Designing a minibinder against the endoribonuclease YbeY

The starting design is a 64-residue minibinder with three helices, set against YbeY from Chloroflexota. Every structure and every verdict on binding here comes from computation, and none has been measured.

Target sequence: MINVDIDPKLKIKLDPGILKKASRTALLEGDPGHKADMTLVITDDGQVRELNRQFREIYDTTDVLSFPSGEIDLDTGKPYLGDIIISYPRALNQALQAGHPVETELQLLVVHGVLHLLGFDHSNEIEKTQMWAVQEMALTKLGLPNIFILEDQG

Starting binder: MSLSSRSRSLILRKHGVYEQIAAIVSEVVDDPEEQLRLTDALWRRVMEAAGYDVERFFGRVKAR

Folding the sequences together gives this model.
């Protein structure tokens, strides 16, 4: 089950279905046999900043945080993959700067976050190549631009 | 009721406990740096007493 929790204080119209589809697509590309639960949270900068401080000791906000789990969901008996926490204001600003809708930006962040939950990373060239290949396949299936990673490809 | 206490997110539910501890600490400690240190320490103690492996929370979080 893919849960999408949107902070009602944001007062935004956002179809959770597009984010569920992005999550499912990334899961299938990254681990085709995987049947785990996860939660995606769309929230404000204040919530993300505090989590970033508490768990990473970074005194600033960011666009997305991924918290892998390893616990079993007591309600379903399935593995719980983890949580993805996104700052909507940060995503909106990034979408404006990139010249695409915020829905596009959110899907890019969700795909990236799901790959982190699955254990992909980009700390070295081998990991980066593997993660970007899976990300590209997921974004292509979603009909999204493959521009998220270009800054570090130089 | 805050998003932290209502969310289906595991990490946000645990952060809801943190917020409650911070509120209690702020009633007895004036120095903001000491408030933060004590709250972090108490939260770790509470999670450990509840049976959670606290170090797993810190070692696995990823940003972009």
């Amino acid at each position: 089950m893919i849960n999408v929790d949107i902070d009602p204080k944001l007062k935004i119209k956002l179809d959770p279905g597009i984010l569920k589809k992005a999550s499912r697509t990334a899961l299938l590309e990254g681990d085709p046999g995987h049947k785990a639960d996860m939660t995606l949270v769309i929230t404000d900068d204040g919530q993300v900043r505090e989590l970033n401080r508490q768990f990473r000791e970074i005194y600033d906000t960011t666009d997305v945080l991924s918290f892998p789990s390893g616990e079993i969901d007591l309600d379903t008996g399935k593995p719980y993959l983890g949580d993805i926490i996104i700052s909507y204001p940060r995503a909106l600003n990034q979408a404006l700067q990139a010249g695409h809708p915020v829905e596009t930006e959110l899907q890019l962040l969700v795909v990236h976050g799901v790959l982190h939950l699955l254990g992909f990373d980009h700390s070295n060239e081998i990991e980066k190549t593997q993660m970007w290949a899976v990300q590209e396949m997921a974004l292509t299936k979603l009909g999204l631009p493959n521009i998220f990673i270009l800054e570090d490809q130089g | 009721m805050s998003l932290s206490s209502r969310s289906r997110s595991l990490i946000l539910r645990k952060h809801g406990v943190y917020e409650q501890i911070a509120a209690i600490v702020s009633e007895v400690v004036d120095d903001p740096e000491e408030q933060l240190r004590l709250t972090d320490a108490l939260w770790r103690r509470v999670m450990e007493a509840a049976g959670y492996d606290v170090e797993r929370f810190f070692g696995r979080v990823k940003a972009r």

The binder's opening loop and first helix lie along target strands carrying Asp5, Val41 and Asp83. All three binder helices meet the target helix bearing Arg53, Gln54 and Phe55, and the binder's tail reaches target Ser66, His116 and His122. Each mutant is built on the best design so far and compared with it.

What do L10Q, L36D, D40W and R56I do together? Binder Leu10 touches target Tyr80 and Asp83, Leu36 rests on target Arg53, Asp40 forms a salt bridge with that arginine, and Arg56 grazes target Ser69.

Prediction: The set diminishes binding and is dropped. No reliable pose emerges. Losing the charge partner of target Arg53 may contribute, but no change is tested alone.

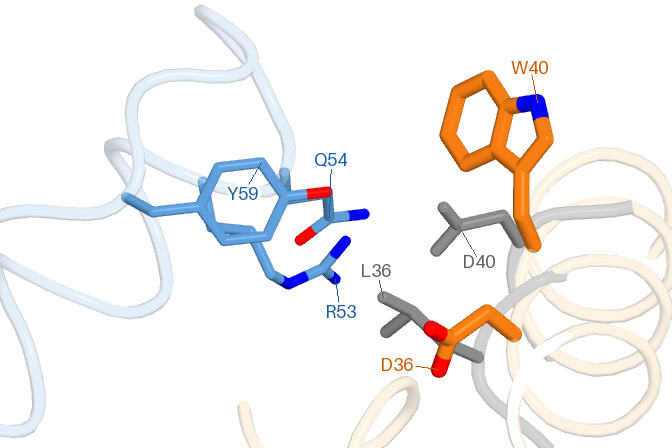
D40W and L36D, laid onto the earlier pose near target Arg53, Gln54 and Tyr59, with old side chains gray, new ones orange and target residues blue. Here and below, any dashes link polar atoms that lie close in one sampled model; the text goes by what most predictions agree on, which may be fewer bonds.

How does L12W with R60I fare? Binder Leu12 nestles against target Val41, Gln47 and Leu51, while Arg60 lies on target Pro68 and hydrogen-bonds to the Ser69 backbone.

Prediction: Binding is diminished, and the model cannot place the binder with confidence. Tryptophan may crowd the leucine's site, and isoleucine has no side-chain hydrogen bond to offer.

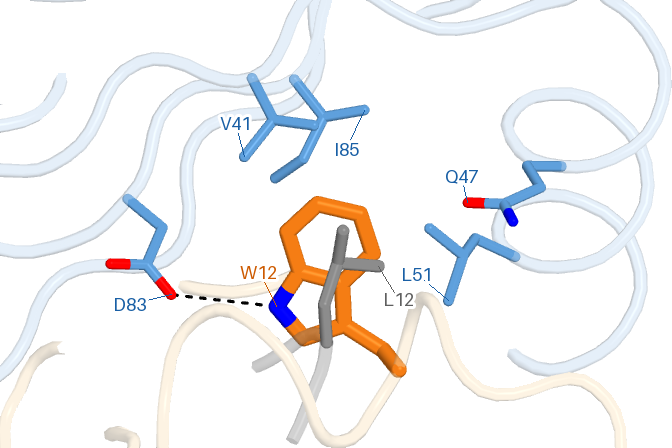
L12W among target Val41, Gln47, Leu51 and Ile85.

What about F58K alone? Binder Phe58, in the third helix, leans on target Phe55.

Prediction: This change boosts binding and is carried forward. Lys58 still touches target Phe55 and adds a salt bridge to Glu57, although binder Val61 loses touch with Phe55. Lysine probably suits the spot because its carbon chain can cover the ring while its charged tip reaches the acid.

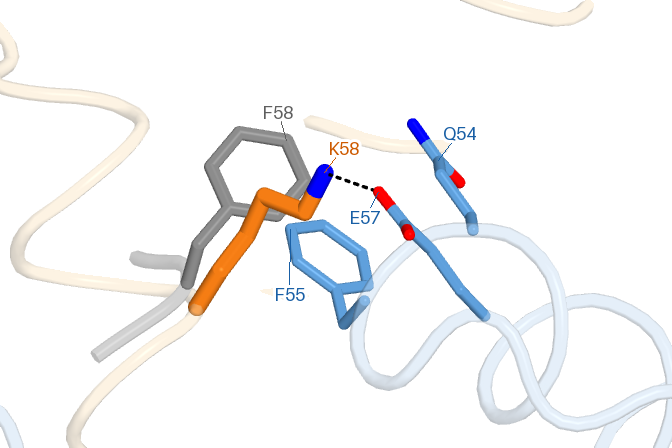
F58K beside target Gln54, Phe55 and Glu57.

What follows from F57H and A63W? Binder Phe57 now has no steady target contact, and the backbone of Ala63 hydrogen-bonds to target His116.

Prediction: The pair diminishes binding and is set aside. His57 touches target Phe55, and Trp63 meets target Arg56 while keeping its backbone bond. These added contacts do not explain the decline.

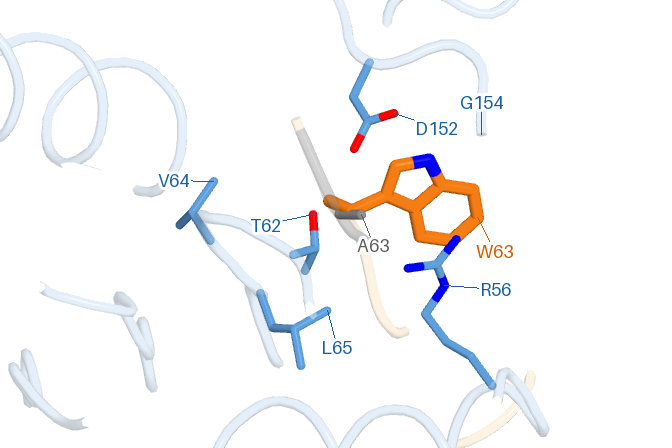
A63W near target Arg56, Thr62, Val64 and Leu65.

Does L36I matter? Binder Leu36, in the second helix, sits against target Arg53.

Prediction: Binding is essentially unchanged, and leucine stays. Ile36 only brushes the arginine, which suggests that close packing here counts for little.

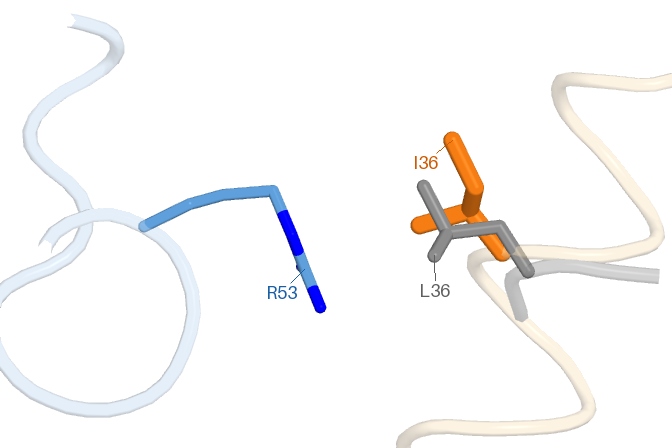
L36I next to target Arg53.

What happens with R6E, S9N, L10K and D40T? Binder Arg6 skims target Pro8, Ser9 touches target Thr39 and hydrogen-bonds to Asp83, Leu10 contacts target Tyr80 and Asp83, and Asp40 pairs with target Arg53.

Prediction: The mutant sharply diminishes binding and is discarded. Its pose is uncertain. A charge replaces the nonpolar neighbour of target Tyr80 and the acid facing Arg53 disappears, so either could be a cause.

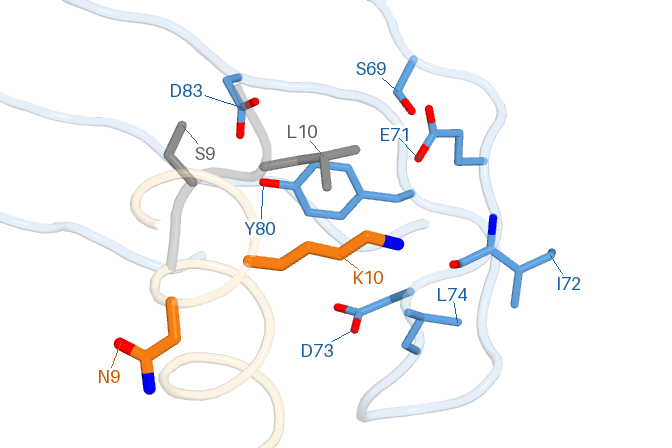
S9N and L10K, laid onto the earlier pose near target Ser69, Tyr80 and Asp83.

How do I11V, L12Y, K62Y and R64A combine? Binder Ile11 sits among target Phe55, Phe67, Asp83 and Ile85, and Leu12 among target Val41, Gln47 and Leu51. In the tail, Lys62 and Arg64 form salt bridges with target Asp121 and Asp63, respectively.

Prediction: Together they diminish binding and are not kept. No dependable pose is found, plausibly because the nonpolar core is reshaped just as the tail loses its salt bridges.

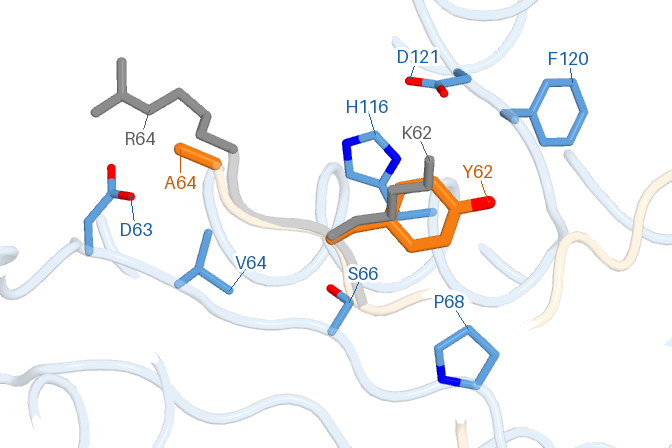
R64A and K62Y near target Asp63, Ser66, His116 and Asp121.

What does R64E do by itself? Besides pairing with target Asp63, binder Arg64 hydrogen-bonds to target Gln94 and, through its backbone, to His122. It also touches target Leu150.

Prediction: Reversing the charge diminishes binding, so arginine remains. Glu64 merely grazes target His122, the pose shifts, and binder Lys58 loses target Phe55 and Glu57. An acid is probably unwelcome near target Asp63.

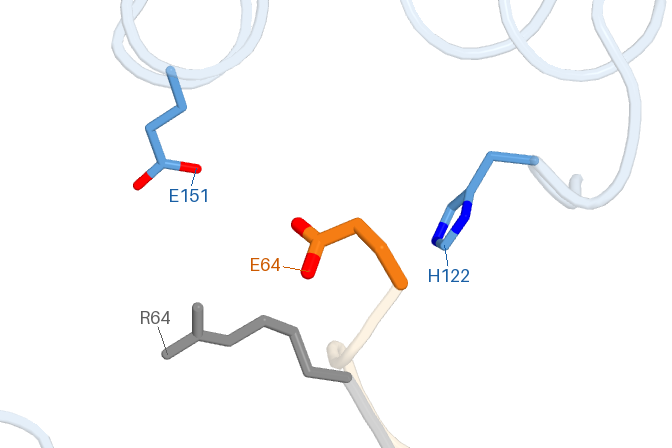
R64E near target His122 and Glu151, with the old binder laid onto the new pose.

What comes of L3F, S4V, L10P and F57M? Binder Leu3 touches target Asp7, Ser4 hydrogen-bonds to target Gln47, Leu10 contacts target Tyr80 and Asp83, and Phe57 lacks a steady partner.

Prediction: Binding gets a large boost, and this becomes the best design so far. Phe3 spreads across target Asp5, Ile6, Asp7, Pro8 and Val41, while Met57 reaches target Phe55, Phe67 and Pro68. Pro10 keeps the contact with target Tyr80, and Val4 scarcely meets Gln47. Broader packing and a proline-stiffened helix start may help, but the credit cannot be divided.

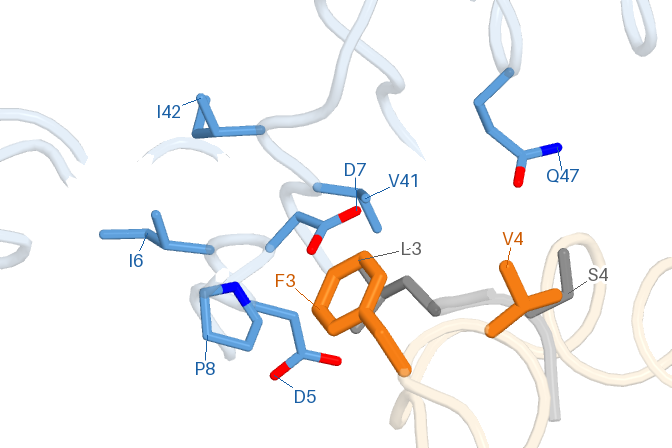
L3F and S4V near target Asp5, Ile6, Asp7, Pro8, Val41 and Gln47.

And R64D? Binder Arg64 now forms salt bridges with target Asp63 and Glu105, touches His112 and Ile149, and bonds through its backbone to His122.

Prediction: Aspartate greatly diminishes binding and is rejected. It hydrogen-bonds to target His112, His116 and the Val64 backbone, but the salt bridges vanish, as does the bond from binder Ala63 to target His116. As with glutamate, a negative side chain seems ill suited to this acidic site.

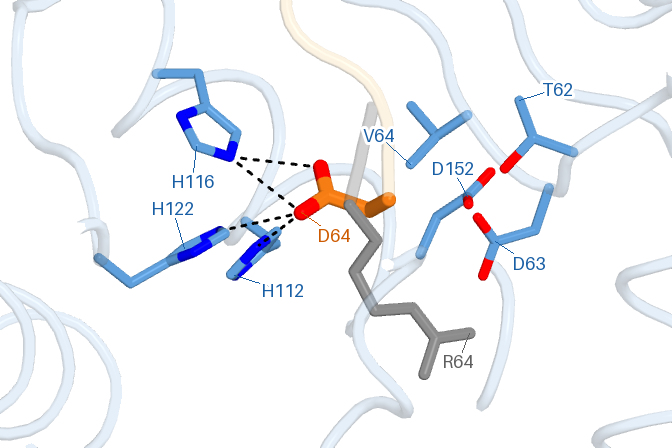
R64D among target Asp63, Val64, His112, His116 and His122.

Where do F3L, R8Y, W43S and R64Y lead? Binder Phe3 covers target Asp5 through Pro8, Arg8 bonds to target Asn3, Val4, Asp5 and Thr39, Trp43 rests on target Phe55, and Arg64 pairs with target Asp63 and Glu105.

Prediction: Binding is heavily diminished, and the mutant is dropped. The model offers no trustworthy pose, perhaps because aromatic packing and charge pairing are removed at once.

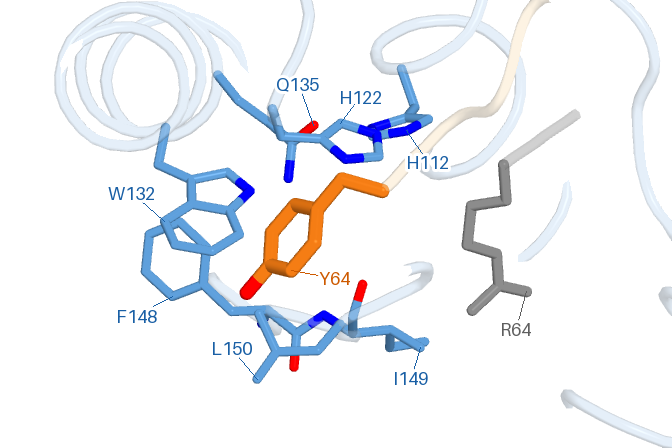
R64Y, laid onto the earlier pose near target His112, His122, Trp132 and Ile149.

What is the effect of F3E, G16R, V54L and K58Y? Binder Phe3 lies on the patch around target Ile6, Gly16 has no steady contact, Val54 brushes target Phe55, and Lys58 touches target Phe55 and pairs with Glu57.

Prediction: These changes diminish binding steeply and go no further. Glu3, Arg16 and Leu54 hold no steady contact, and Tyr58 keeps target Phe55 without the salt bridge. Placing an acid near target Asp5 and Asp7 is one plausible cost.

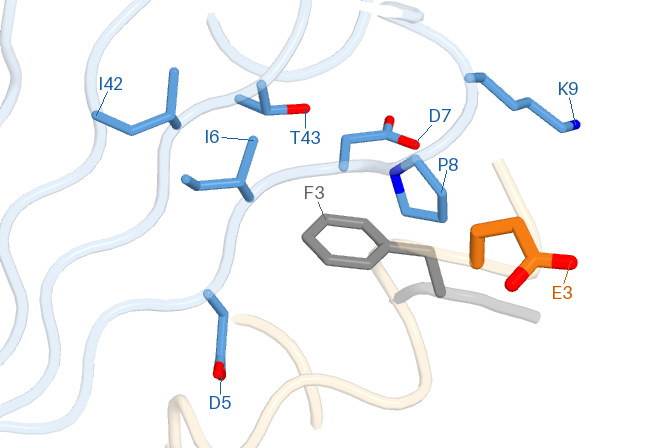
F3E near target Asp5, Ile6, Asp7 and Pro8.

How about R8F, H15N, M57D and V61S? Binder Arg8 bonds to the target strands at Asp5 and Thr39, and His15 touches target Glu50, Leu51 and Gln54. Binder Met57 and Val61 both cover target Phe55 and Phe67.

Prediction: The result is much diminished binding, and nothing is kept. Phe8 retains only its backbone bond to target Asp5 and some packing, Asn15 loses target Glu50, Asp57 disengages, and Ser61 leaves target Phe55 while bonding to Arg56. Polar groups may be poor cover for the target's aromatic rings.

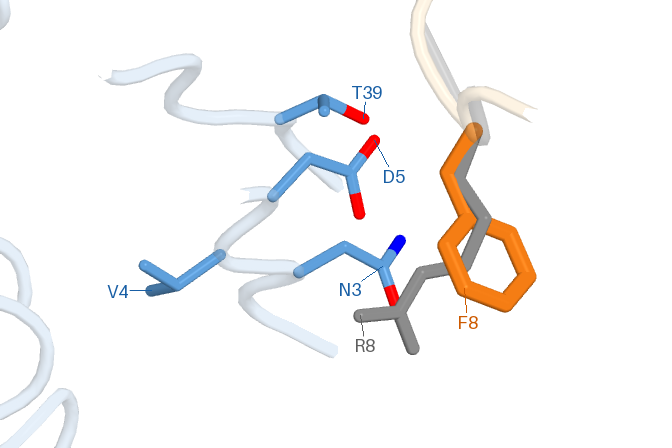
R8F beside target Asn3, Val4, Asp5 and Thr39.

What do M57F and R60F bring? Binder Met57 touches target Phe55, Phe67 and Pro68, while Arg60 lies on target Pro68 and bonds to the Ser69 backbone.

Prediction: They diminish binding substantially and are left behind. Phe57 keeps both target rings but not Pro68, Phe60 only skims target Ser66, and binder Lys58 and Val61 slip off target Phe55. Losing the arginine's hold may matter, though it is not isolated.

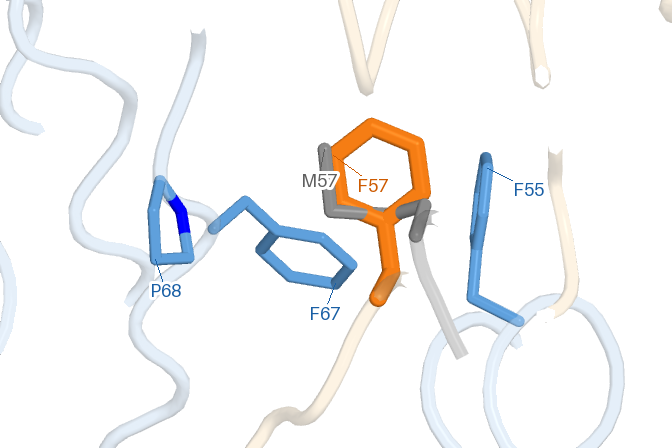
M57F with target Phe55, Phe67 and Pro68.

What if S9N joins Y18S? Binder Ser9 touches target Thr39 and bonds to Asp83, while Tyr18 bonds to target Arg53 and rests on Gln54.

Prediction: A marked diminishing of binding rules this pair out. Asn9 bonds to target Asp83 and the Phe67 backbone, but binder Ser7 and Arg8 let go of target Asp5 and Asn3, respectively. Ser18 bonds to target Gln54 and misses Arg53. The larger residue at binder position 9 may displace the loop.

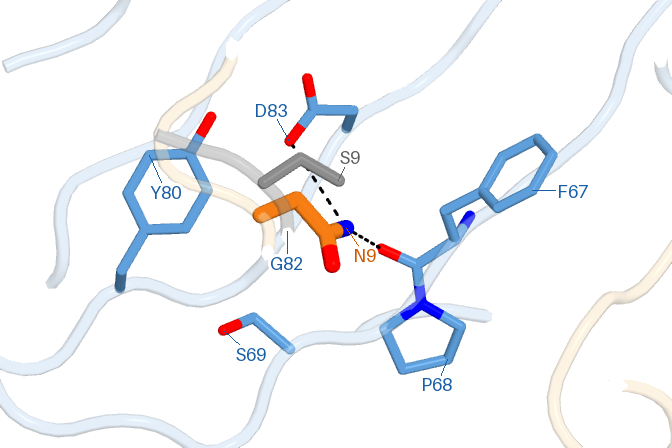
S9N near target Phe67, Tyr80 and Asp83, with the old binder laid onto the new pose.

How does R8K with A63W turn out? Binder Arg8 has a salt bridge to target Asp5 and hydrogen bonds to Asn3, Val4 and Thr39, and the Ala63 backbone bonds to target His116.

Prediction: Binding is diminished, so neither change stays. Lys8 keeps its backbone bonds to target Asp5 and Thr39 but makes no side-chain bonds, and Trp63 again meets target Arg56. Either change could be responsible.

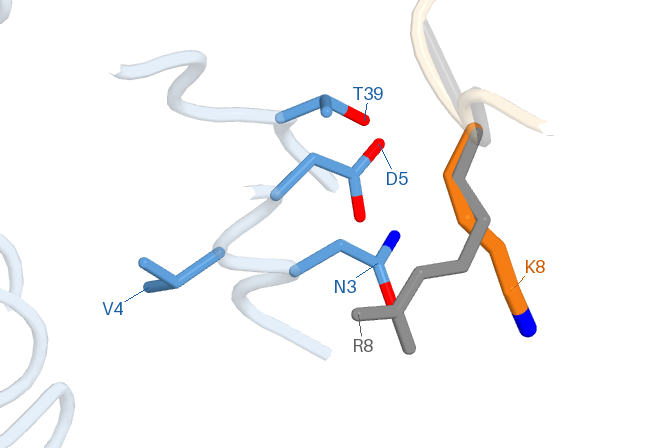
R8K beside target Asn3, Val4, Asp5 and Thr39.

What do Y18L, W43Y, K58P and K62L produce? Binder Tyr18 bonds to target Arg53, Trp43 rests on target Phe55, and Lys58 and Lys62 pair with target Glu57 and Asp121, respectively.

Prediction: This combination strongly diminishes binding and is abandoned. Leu18 loses target Arg53, Tyr43 just grazes target Gln54, and Pro58 has no steady contact. Leu62 keeps its backbone bond to target Ser66, while binder Arg60 takes over the pairing with target Asp121. Proline may also distort the third helix.

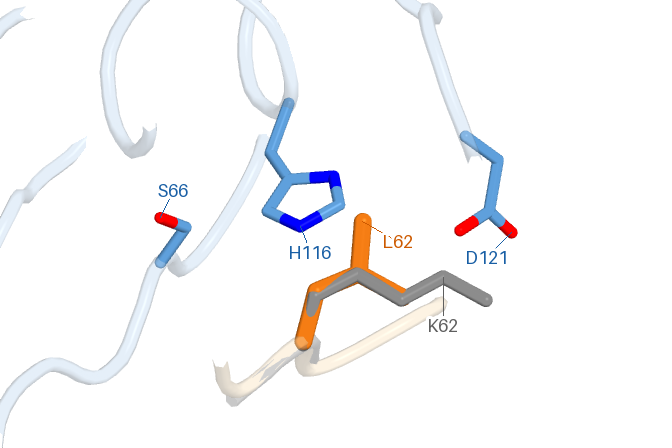
K62L near target Ser66, His116 and Asp121.

What results from R8N and G16A? Binder Arg8 pairs with target Asp5 and bonds to Asn3, Val4 and Thr39, whereas Gly16 has no steady partner.

Prediction: The pair boosts binding and is adopted. Asn8 keeps the backbone bonds to target Asp5 and Thr39 and hydrogen-bonds to Asp5 in place of the salt bridge. Ala16 has no steady contact but may stabilize the first helix. Binder Trp43 gains target Gln54, while Met57 loses target Phe67 and Pro68. Neither change can claim the gain alone.

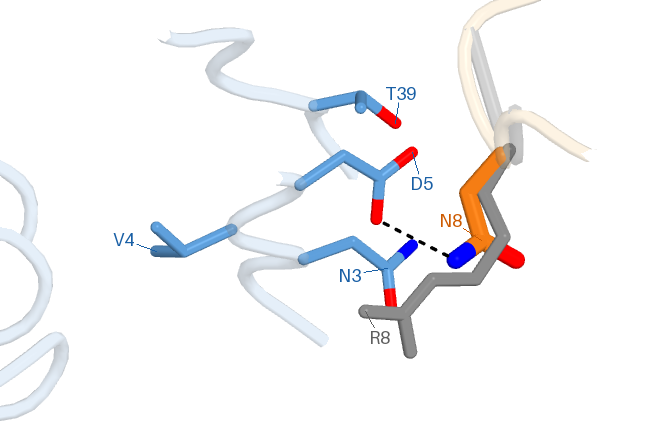
R8N beside target Asn3, Val4, Asp5 and Thr39.

The best design overall carries L3F, S4V, R8N, L10P, G16A, F57M and F58K. It is predicted to bind far better than the start, with a confidently modelled interface.

Final binder: MSFVSRSNSPILRKHAVYEQIAAIVSEVVDDPEEQLRLTDALWRRVMEAAGYDVERMKGRVKAR

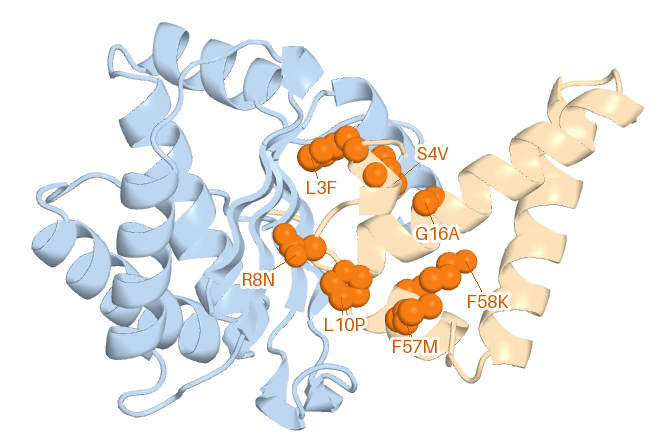
The whole final complex, with the target pale blue, the binder pale orange and side chains that differ from the start as orange spheres.

What does this target want? The clearest evidence comes from single changes. The predictions favor lysine at binder position 58, spanning target Phe55 and Glu57, and arginine at 64, facing target Asp63. Position 36 accepts leucine or isoleucine.

Grouped changes give more tentative advice. Along the target strands, the predictions favor phenylalanine at binder position 3, asparagine at 8 bonding to target Asp5, a small serine at 9, proline at 10, and aliphatic side chains at 11 and 12. Against the target helix, they favor keeping binder His15, Tyr18, Asp40 and Trp43, with alanine at 16. Near the tail, they favor binder Arg60, nonpolar Val61, and Lys62 paired with target Asp121. Binder Met57 belongs to the best design, though its contacts do not persist.

The predictions argue most directly against acids at binder position 64. They also disfavor mutants with an acid at 3, aromatics at 12 or tryptophan at 63, and show that added contacts need not mean stronger modelled binding.